# Mutating a Minibinder Against a DUF3168 Protein

A phenylalanine on a loop of the target, a DUF3168 domain-containing protein, meets both helices of this 64-residue minibinder. All structures and binding effects described here are predicted by a model, not measured in experiments.

Target sequence: MKTENEIERDFYTLVKNSDLGAAIRGTVYRSEMRPANADSEDLIVKFLAGTDEQIQTGTVILNIYVPDIDFQDGRKVEDKERIGTLQSLIREFIKNCDSVDYDIKSDGTPYSSQNPDIEQHLIVSRIKFKRFSNE

Starting binder: HLSKAEFEEIIHGLYTILRGVEDRLEAVIRATGSTNSPRARRLKRRIRRIERAVLAVKRMAAAA

The predicted pose of the binder on its target:
Amino acid sequence: MKTENEIERDFYTLVKNSDLGAAIRGTVYRSEMRPANADSEDLIVKFLAGTDEQIQTGTVILNIYVPDIDFQDGRKVEDKERIGTLQSLIREFIKNCDSVDYDIKSDGTPYSSQNPDIEQHLIVSRIKFKRFSNE
Amino acid sequence: HLSKAEFEEIIHGLYTILRGVEDRLEAVIRATGSTNSPRARRLKRRIRRIERAVLAVKRMAAAA
Repeated sequence: MKTENEIERDFYTLVKNSDLGAAIRGTVYRSEMRPANADSEDLIVKFLAGTDEQIQTGTVILNIYVPDIDFQDGRKVEDKERIGTLQSLIREFIKNCDSVDYDIKSDGTPYSSQNPDIEQHLIVSRIKFKRFSNE
Repeated sequence: HLSKAEFEEIIHGLYTILRGVEDRLEAVIRATGSTNSPRARRLKRRIRRIERAVLAVKRMAAAA
């Protein structure tokens, strides 16, 4: 059985070693580690909740901050092409996860929202997991 | 005797089956509004059997 911190670290490692992690233009962080004034494209791995059974189950969140882009009229707008690409990479990460300890699936449709305090949009993806351990 | 890679393929195959059965269970719950209909109970039993199979394969891999 693993702690919340250990499970979050496992998912951080899985993401960082994946095509999704390699595609992040900035940094992959564990929860709370992204600097408050960051303006780069960053991915945050956060353990949300879990159970303490022989088969541990729970939810991990992937948050991706995506910088807005310049539009012809001087506004900063959502980078729809980049967000679409990253959403596809999230889907492939979940589908192609090769961990023998974790069975994962999407928990709902990834969505994006505007972050009103910065010129960025946020992709939120919820991942359900089952951890199989003989411990 | 199976190799590490062969055990991993078996485990991934079981995960694929497990996700399919879980999707079917979700569809049944959505259609009936109940987590305890006869069909939902049968699918839950199948899920538990698959989960036990994953644990058994992992034990075999650790012993090899």

Each mutant is made from the running best, initially the starting binder, and compared with it. Residues belong to the binder unless marked as the target's.

## Tyr15 to Leu, Glu22 to Asp

What do two smaller side chains on the first helix do?

Predicted binding is much weaker, with no reliable pose. Tyr15 had lain against target Val100, Tyr102, Asp103 and Phe132, while Glu22 paired with target Lys105 and Lys130. Leucine probably cannot cover the ring's broad footprint.

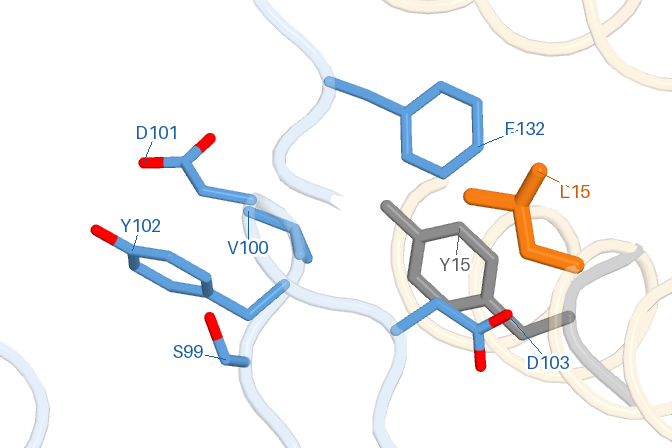
Tyr15 to Leu overlaid on the earlier pose, with the old side chain gray, the new orange, and target residues including Val100 and Phe132 blue. Dashes in these pictures mark polar contacts in a single prediction; the text goes by what most predictions agree on, which may be fewer bonds.

## Leu18 to Pro, Glu51 to Asp

How do a proline and a shorter acid fare?

They are far inferior by the score, and placement is uncertain. Both original residues touched target Phe132. Proline may distort the helix, and aspartate may fall short of Glu51's salt-bridge partner, target Lys130.

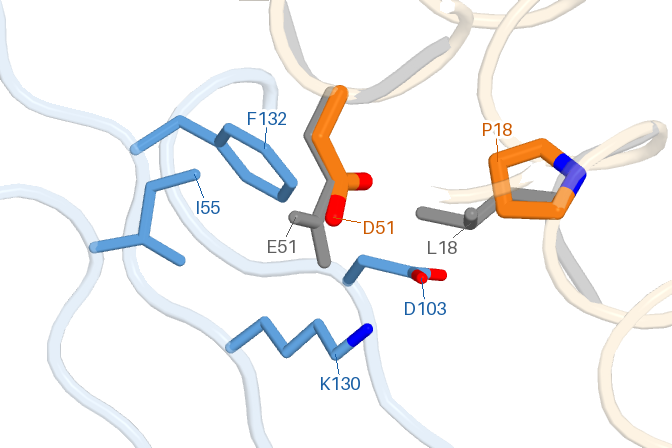
Leu18 to Pro and Glu51 to Asp, overlaid near target Lys130 and Phe132.

## Ile11 to Lys, Tyr15 to Gln

What if the first helix becomes more polar?

The model finds binding much less likely and settles on no pose. Ile11 only grazed target Val100, so losing the extensive packing of Tyr15 seems the likelier cause.

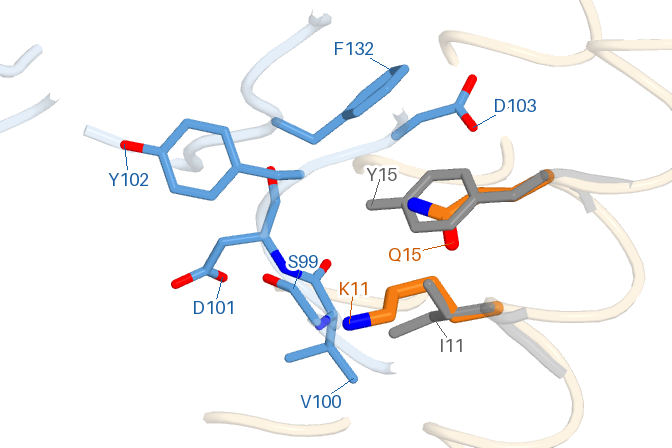
Ile11 to Lys and Tyr15 to Gln, overlaid near target Val100 and Tyr102.

## His12 to Gln, Leu55 to His

What follows when one helix loses a histidine and the other gains one?

Predicted binding weakens sharply, leaving no dependable pose. His12 had hydrogen-bonded to the backbone of target Asp98, and Leu55 rested against target Gln54, Ile55 and Phe132. Disturbing either could be responsible.

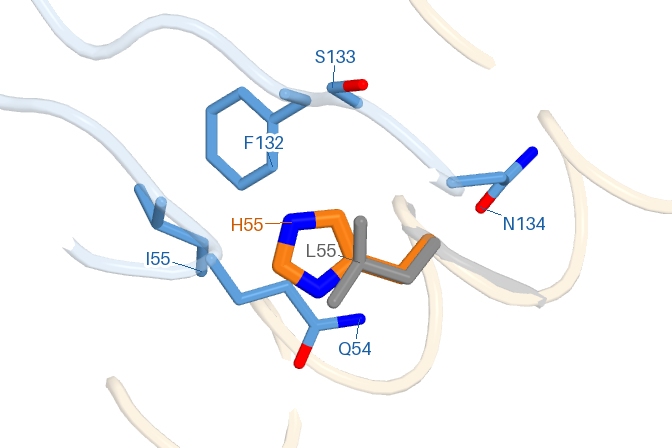
Leu55 to His, overlaid near target Gln54, Ile55 and Phe132.

## Glu22 to Ala, Leu55 to Phe

How does removing a charge and adding a ring turn out?

By the score, it is far inferior, with an unresolved pose. Alanine cannot make Glu22's salt bridges, and phenylalanine may crowd the spot beside target Ile55.

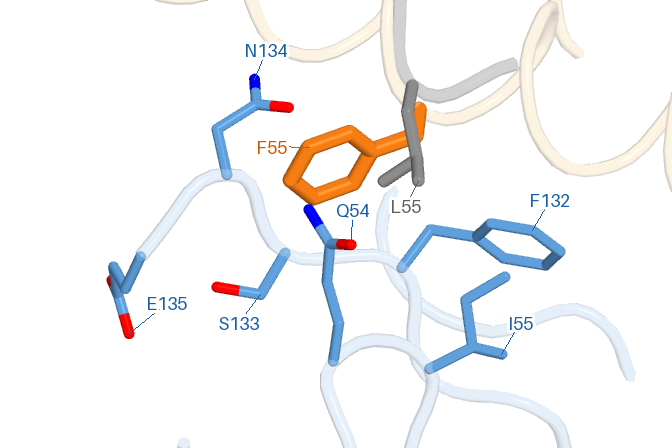
Leu55 to Phe, overlaid near target Ile55 and Phe132.

## His12 to Tyr, Leu18 to Asn

What comes of a larger ring and a small amide?

Binding is far less likely, by the model, which cannot place the mutant reliably. Tyrosine may miss His12's hydrogen bond, while polar asparagine seems a poor partner for target Phe132.

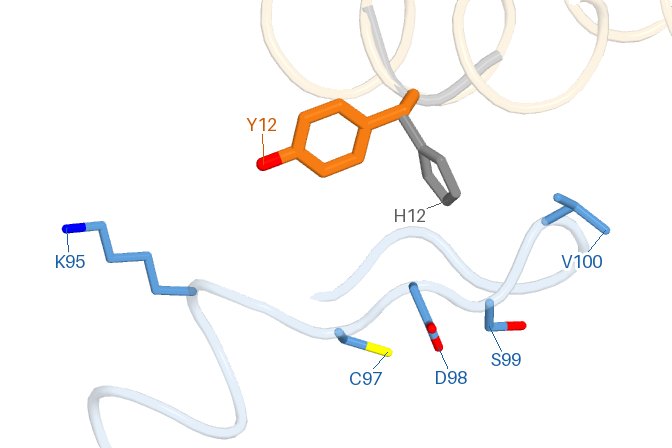
His12 to Tyr, overlaid near target Asp98 and Val100.

## Ile11 to Phe, Tyr15 to Ala

What happens when the aromatic ring moves one helical turn?

Predicted binding is much weaker, and no clear pose emerges. A ring at position 11 apparently cannot make up for emptying the space Tyr15 filled between target Val100 and Phe132.

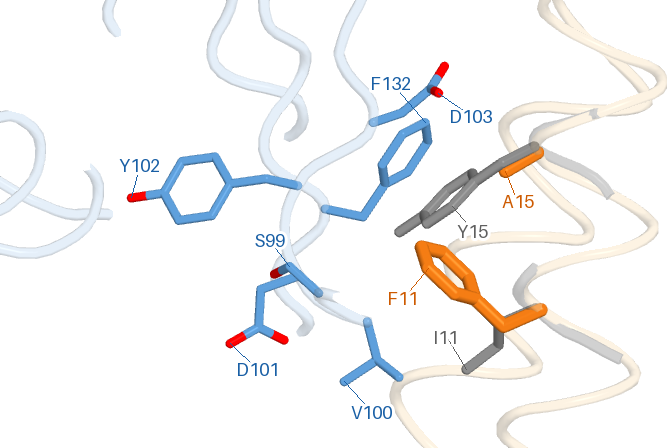
Ile11 to Phe and Tyr15 to Ala, overlaid near target Val100 and Phe132.

## Lys58 to Phe, Arg59 to Thr

How does the second helix fare with two fewer positive charges?

The mutant scores as far inferior and lacks a trustworthy pose. Lys58 had bonded to target Asp101 and the backbone of target Val100, which phenylalanine's side chain cannot do. Arg59 merely brushed target Asn134, so it probably matters less.

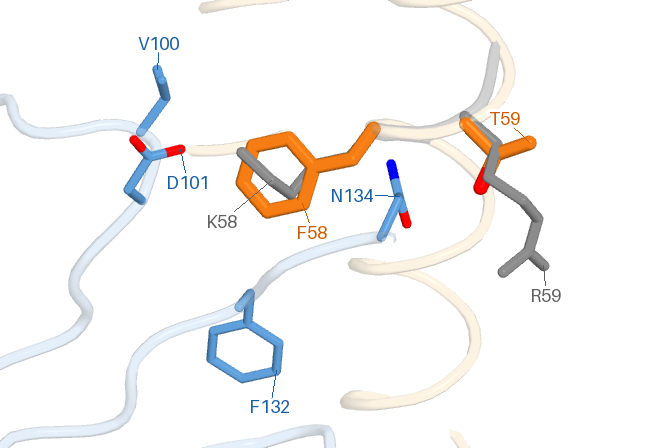
Lys58 to Phe and Arg59 to Thr, overlaid near target Asp101 and Asn134.

## Tyr15 to Phe, Ala61 to Lys

What results from removing a hydroxyl and adding a lysine?

Predicted binding is stronger, and this becomes the running best. Phe15 loses tyrosine's hydrogen bond to the backbone of target Val100 but keeps its packing, suggesting that the ring is what counts. Phe7 now leans on target Val100. Lys61 makes no lasting contact, though an indirect contribution is possible.

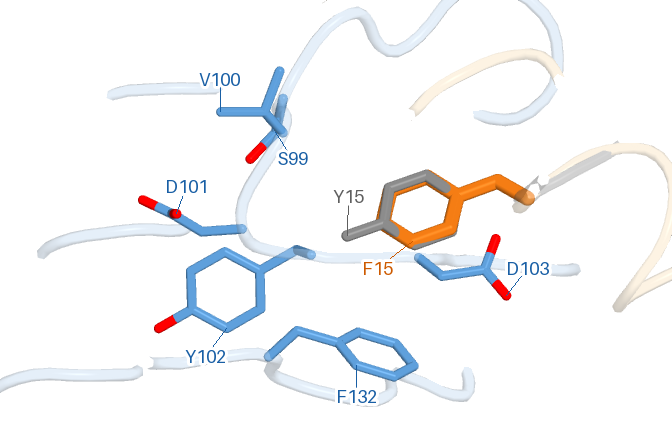
Tyr15 to Phe among target Val100, Tyr102, Asp103 and Phe132.

## Ile11 to Trp, Glu51 to Trp

What does a tryptophan on each helix do?

The model rates binding much less likely, with no settled pose. Ile11 had packed against target Val100, and Glu51 against target Ile55 and Phe132. The indoles may be too bulky, and Trp51 cannot form a salt bridge with target Lys130.

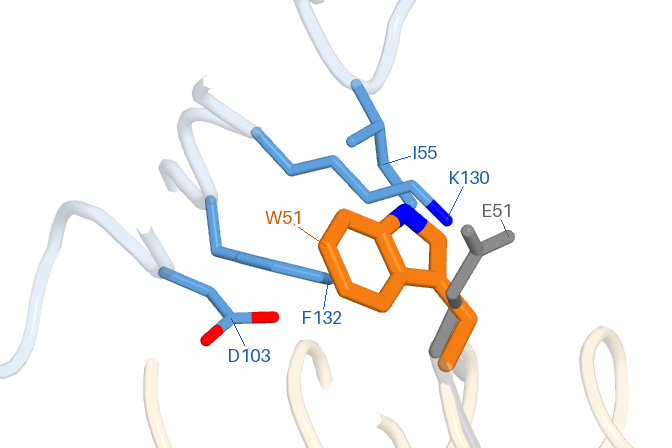
Glu51 to Trp, overlaid near target Ile55, Lys130 and Phe132.

## Glu26 to Thr, Lys58 to Ala

What if two charged residues become small and neutral?

Predicted binding is far weaker, and the pose is doubtful. Glu26 had paired with target Lys105, and Lys58 with target Asp101. Losing these charge pairs plausibly explains the drop.

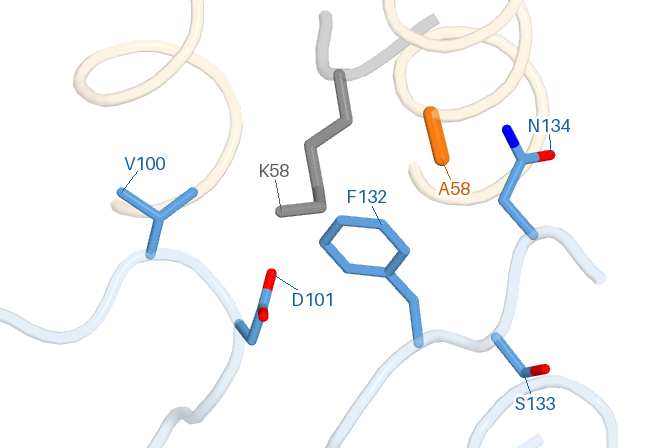
Lys58 to Ala beside target Val100, Asp101 and Phe132.

## Phe15 to Tyr, Leu18 to Val

How does tyrosine's return go alongside a valine?

This pair is far inferior by the score, without a reliable pose. The starting binder docked with Tyr15, so suspicion falls on valine, which is shorter than leucine and may not reach target Phe132.

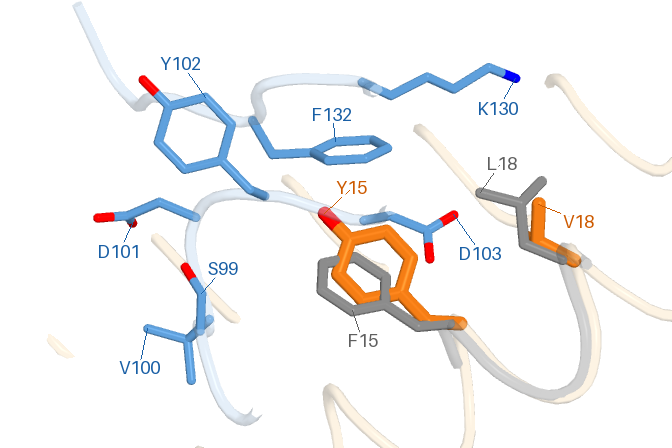
Phe15 to Tyr and Leu18 to Val, overlaid near target Val100 and Phe132.

## Glu51 to Tyr, Arg59 to Ser

What happens when hydroxyls replace two charges?

Predicted binding is weaker. Tyr51 lies against target Ile55, Lys130 and Phe132 but forfeits the salt bridge, while Ser59, like arginine, only skims target Asn134. Leu18 also loses target Phe132, and Glu22 loses target Lys105, suggesting a shifted fit.

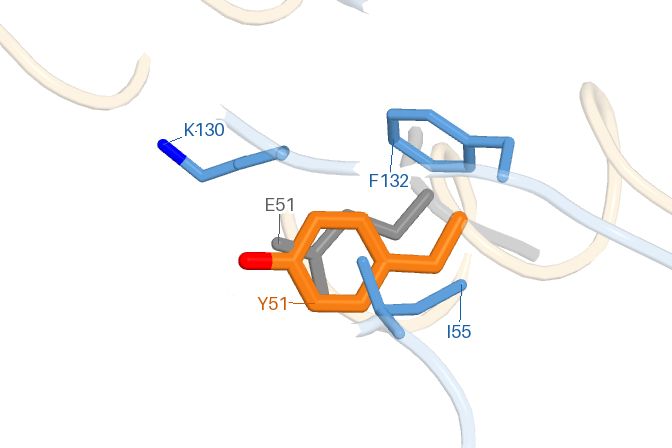
Glu51 to Tyr beside target Ile55, Lys130 and Phe132.

## Phe7 to Leu, Arg19 to Asn

How do leucine and asparagine fare on the first helix?

Binding is more likely, by the model, and both mutations enter the running best. Arg19's salt bridge to target Asp103 gives way to hydrogen bonds from Asn19 to that residue and the backbone of target Ile104, plus contact with target Lys105. Glu26 gains a salt bridge to target Lys128. These gains may outweigh position 7 losing touch with target Val100.

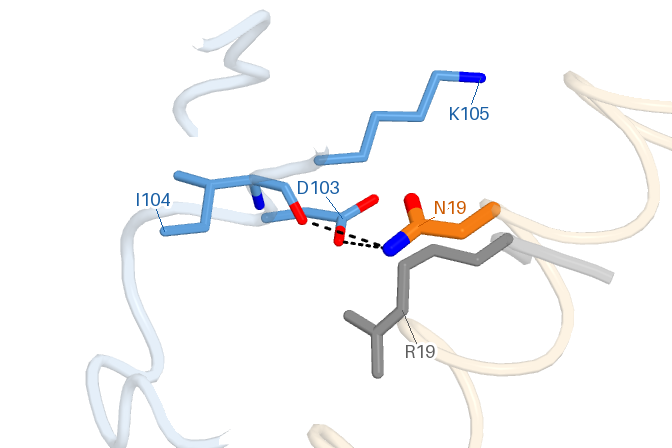
Arg19 to Asn beside target Asp103, Ile104 and Lys105.

## Asn19 to Arg, Glu22 to Asp

What does restoring arginine beside a shorter acid do?

The result is inferior by the score. Arg19 regains its salt bridge with target Asp103 but gives up the backbone hydrogen bond, a plausible cost. Asp22 keeps target Lys130, loses target Lys105 and sits near the like-charged target Asp103.

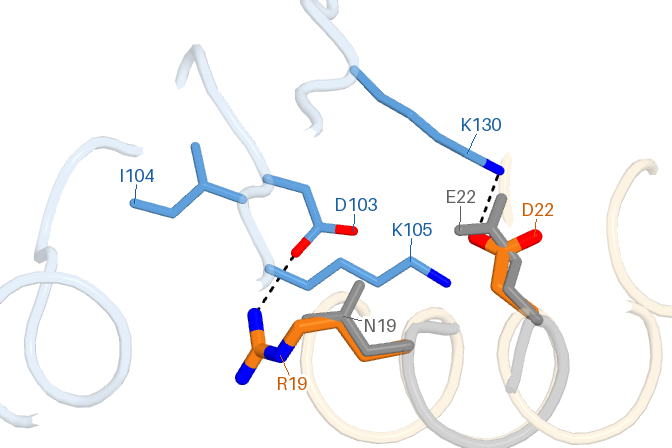
Asn19 to Arg and Glu22 to Asp beside target Asp103, Ile104, Lys105 and Lys130.

## Glu8 to Ser, Glu22 to Asp

How does that shorter acid fare with a serine?

Predicted binding is stronger, making this the running best. Ser8 only grazes target Val100, where glutamate packed, and Asp22 pairs with target Lys130 alone. These contacts do not explain the gain, but the result suggests Arg19 was the previous mutant's liability.

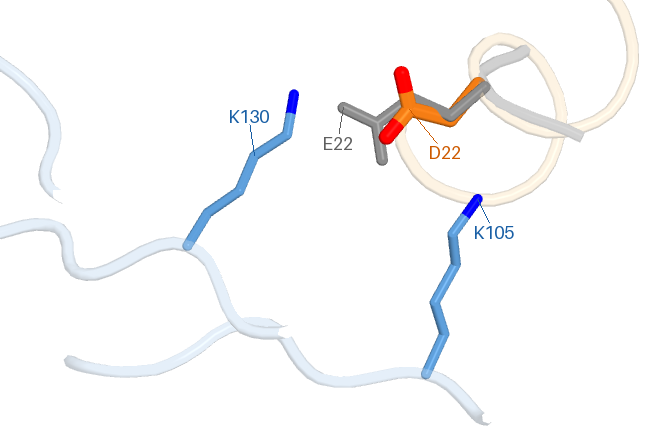
Glu22 to Asp beside target Lys105 and Lys130.

## Val54 to Ala, Lys61 to Arg

What comes of trimming a valine and exchanging basic residues?

The model judges binding far less likely and offers no firm pose. Lys61 scarcely reached target Val100, so losing Val54's packing against target Phe132 is the more plausible cause.

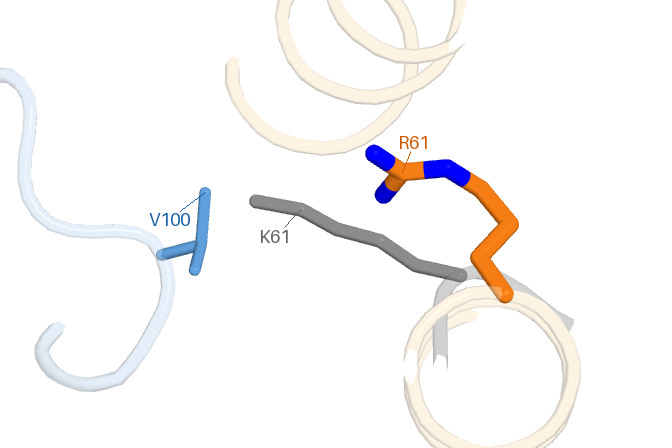
Lys61 to Arg, overlaid near target Val100.

## Leu18 to Ala, Lys58 to Met

How do alanine and methionine serve here?

Predicted binding is much weaker, with placement again uncertain. Alanine probably leaves a gap against target Phe132, and methionine lacks the charged amine that engaged target Val100 and Asp101.

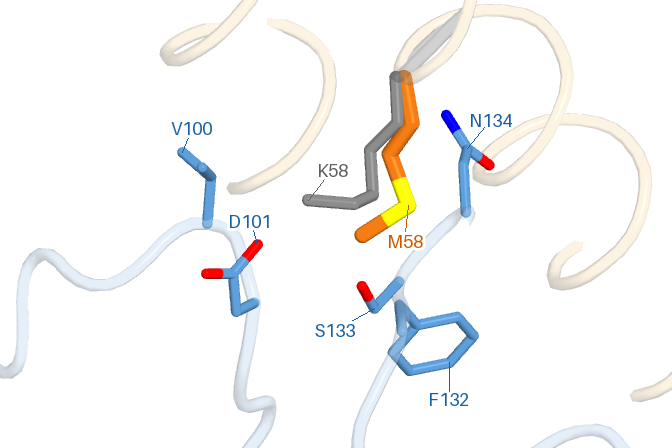
Lys58 to Met, overlaid near target Val100, Asp101 and Phe132.

## What this target wants

The overall best carries Phe7 to Leu, Glu8 to Ser, Tyr15 to Phe, Arg19 to Asn, Glu22 to Asp and Ala61 to Lys. It is far superior to the start by the score, and its interface is confidently predicted.

Final binder: HLSKAELSEIIHGLFTILNGVDDRLEAVIRATGSTNSPRARRLKRRIRRIERAVLAVKRMKAAA

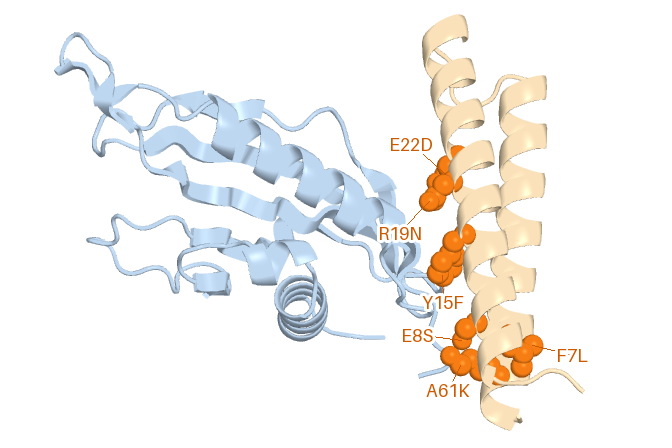
The final complex, with the target pale blue, the binder pale orange and side chains that differ from the start as orange spheres.

The predictions favor an aromatic ring at position 15, with Leu18, Val54 and Leu55 completing a hydrophobic cradle for target Phe132 and Ile11 resting on target Val100. Around this core, they favor side chains that hydrogen-bond to the backbone: His12 at target Asp98, Asn19 at target Ile104 and Lys58 at target Val100. Complementary charges finish the fit, with Lys58 facing target Asp101 and acids at 22, 23, 26 and 51 facing the patch of target Lys105, Lys128 and Lys130.

Because the mutations come in pairs, blame on any single one is an inference. Still, the predictions argue against removing the ring at 15, shrinking Leu18 or Val54, neutralizing Lys58, or placing rings at 51 and 55.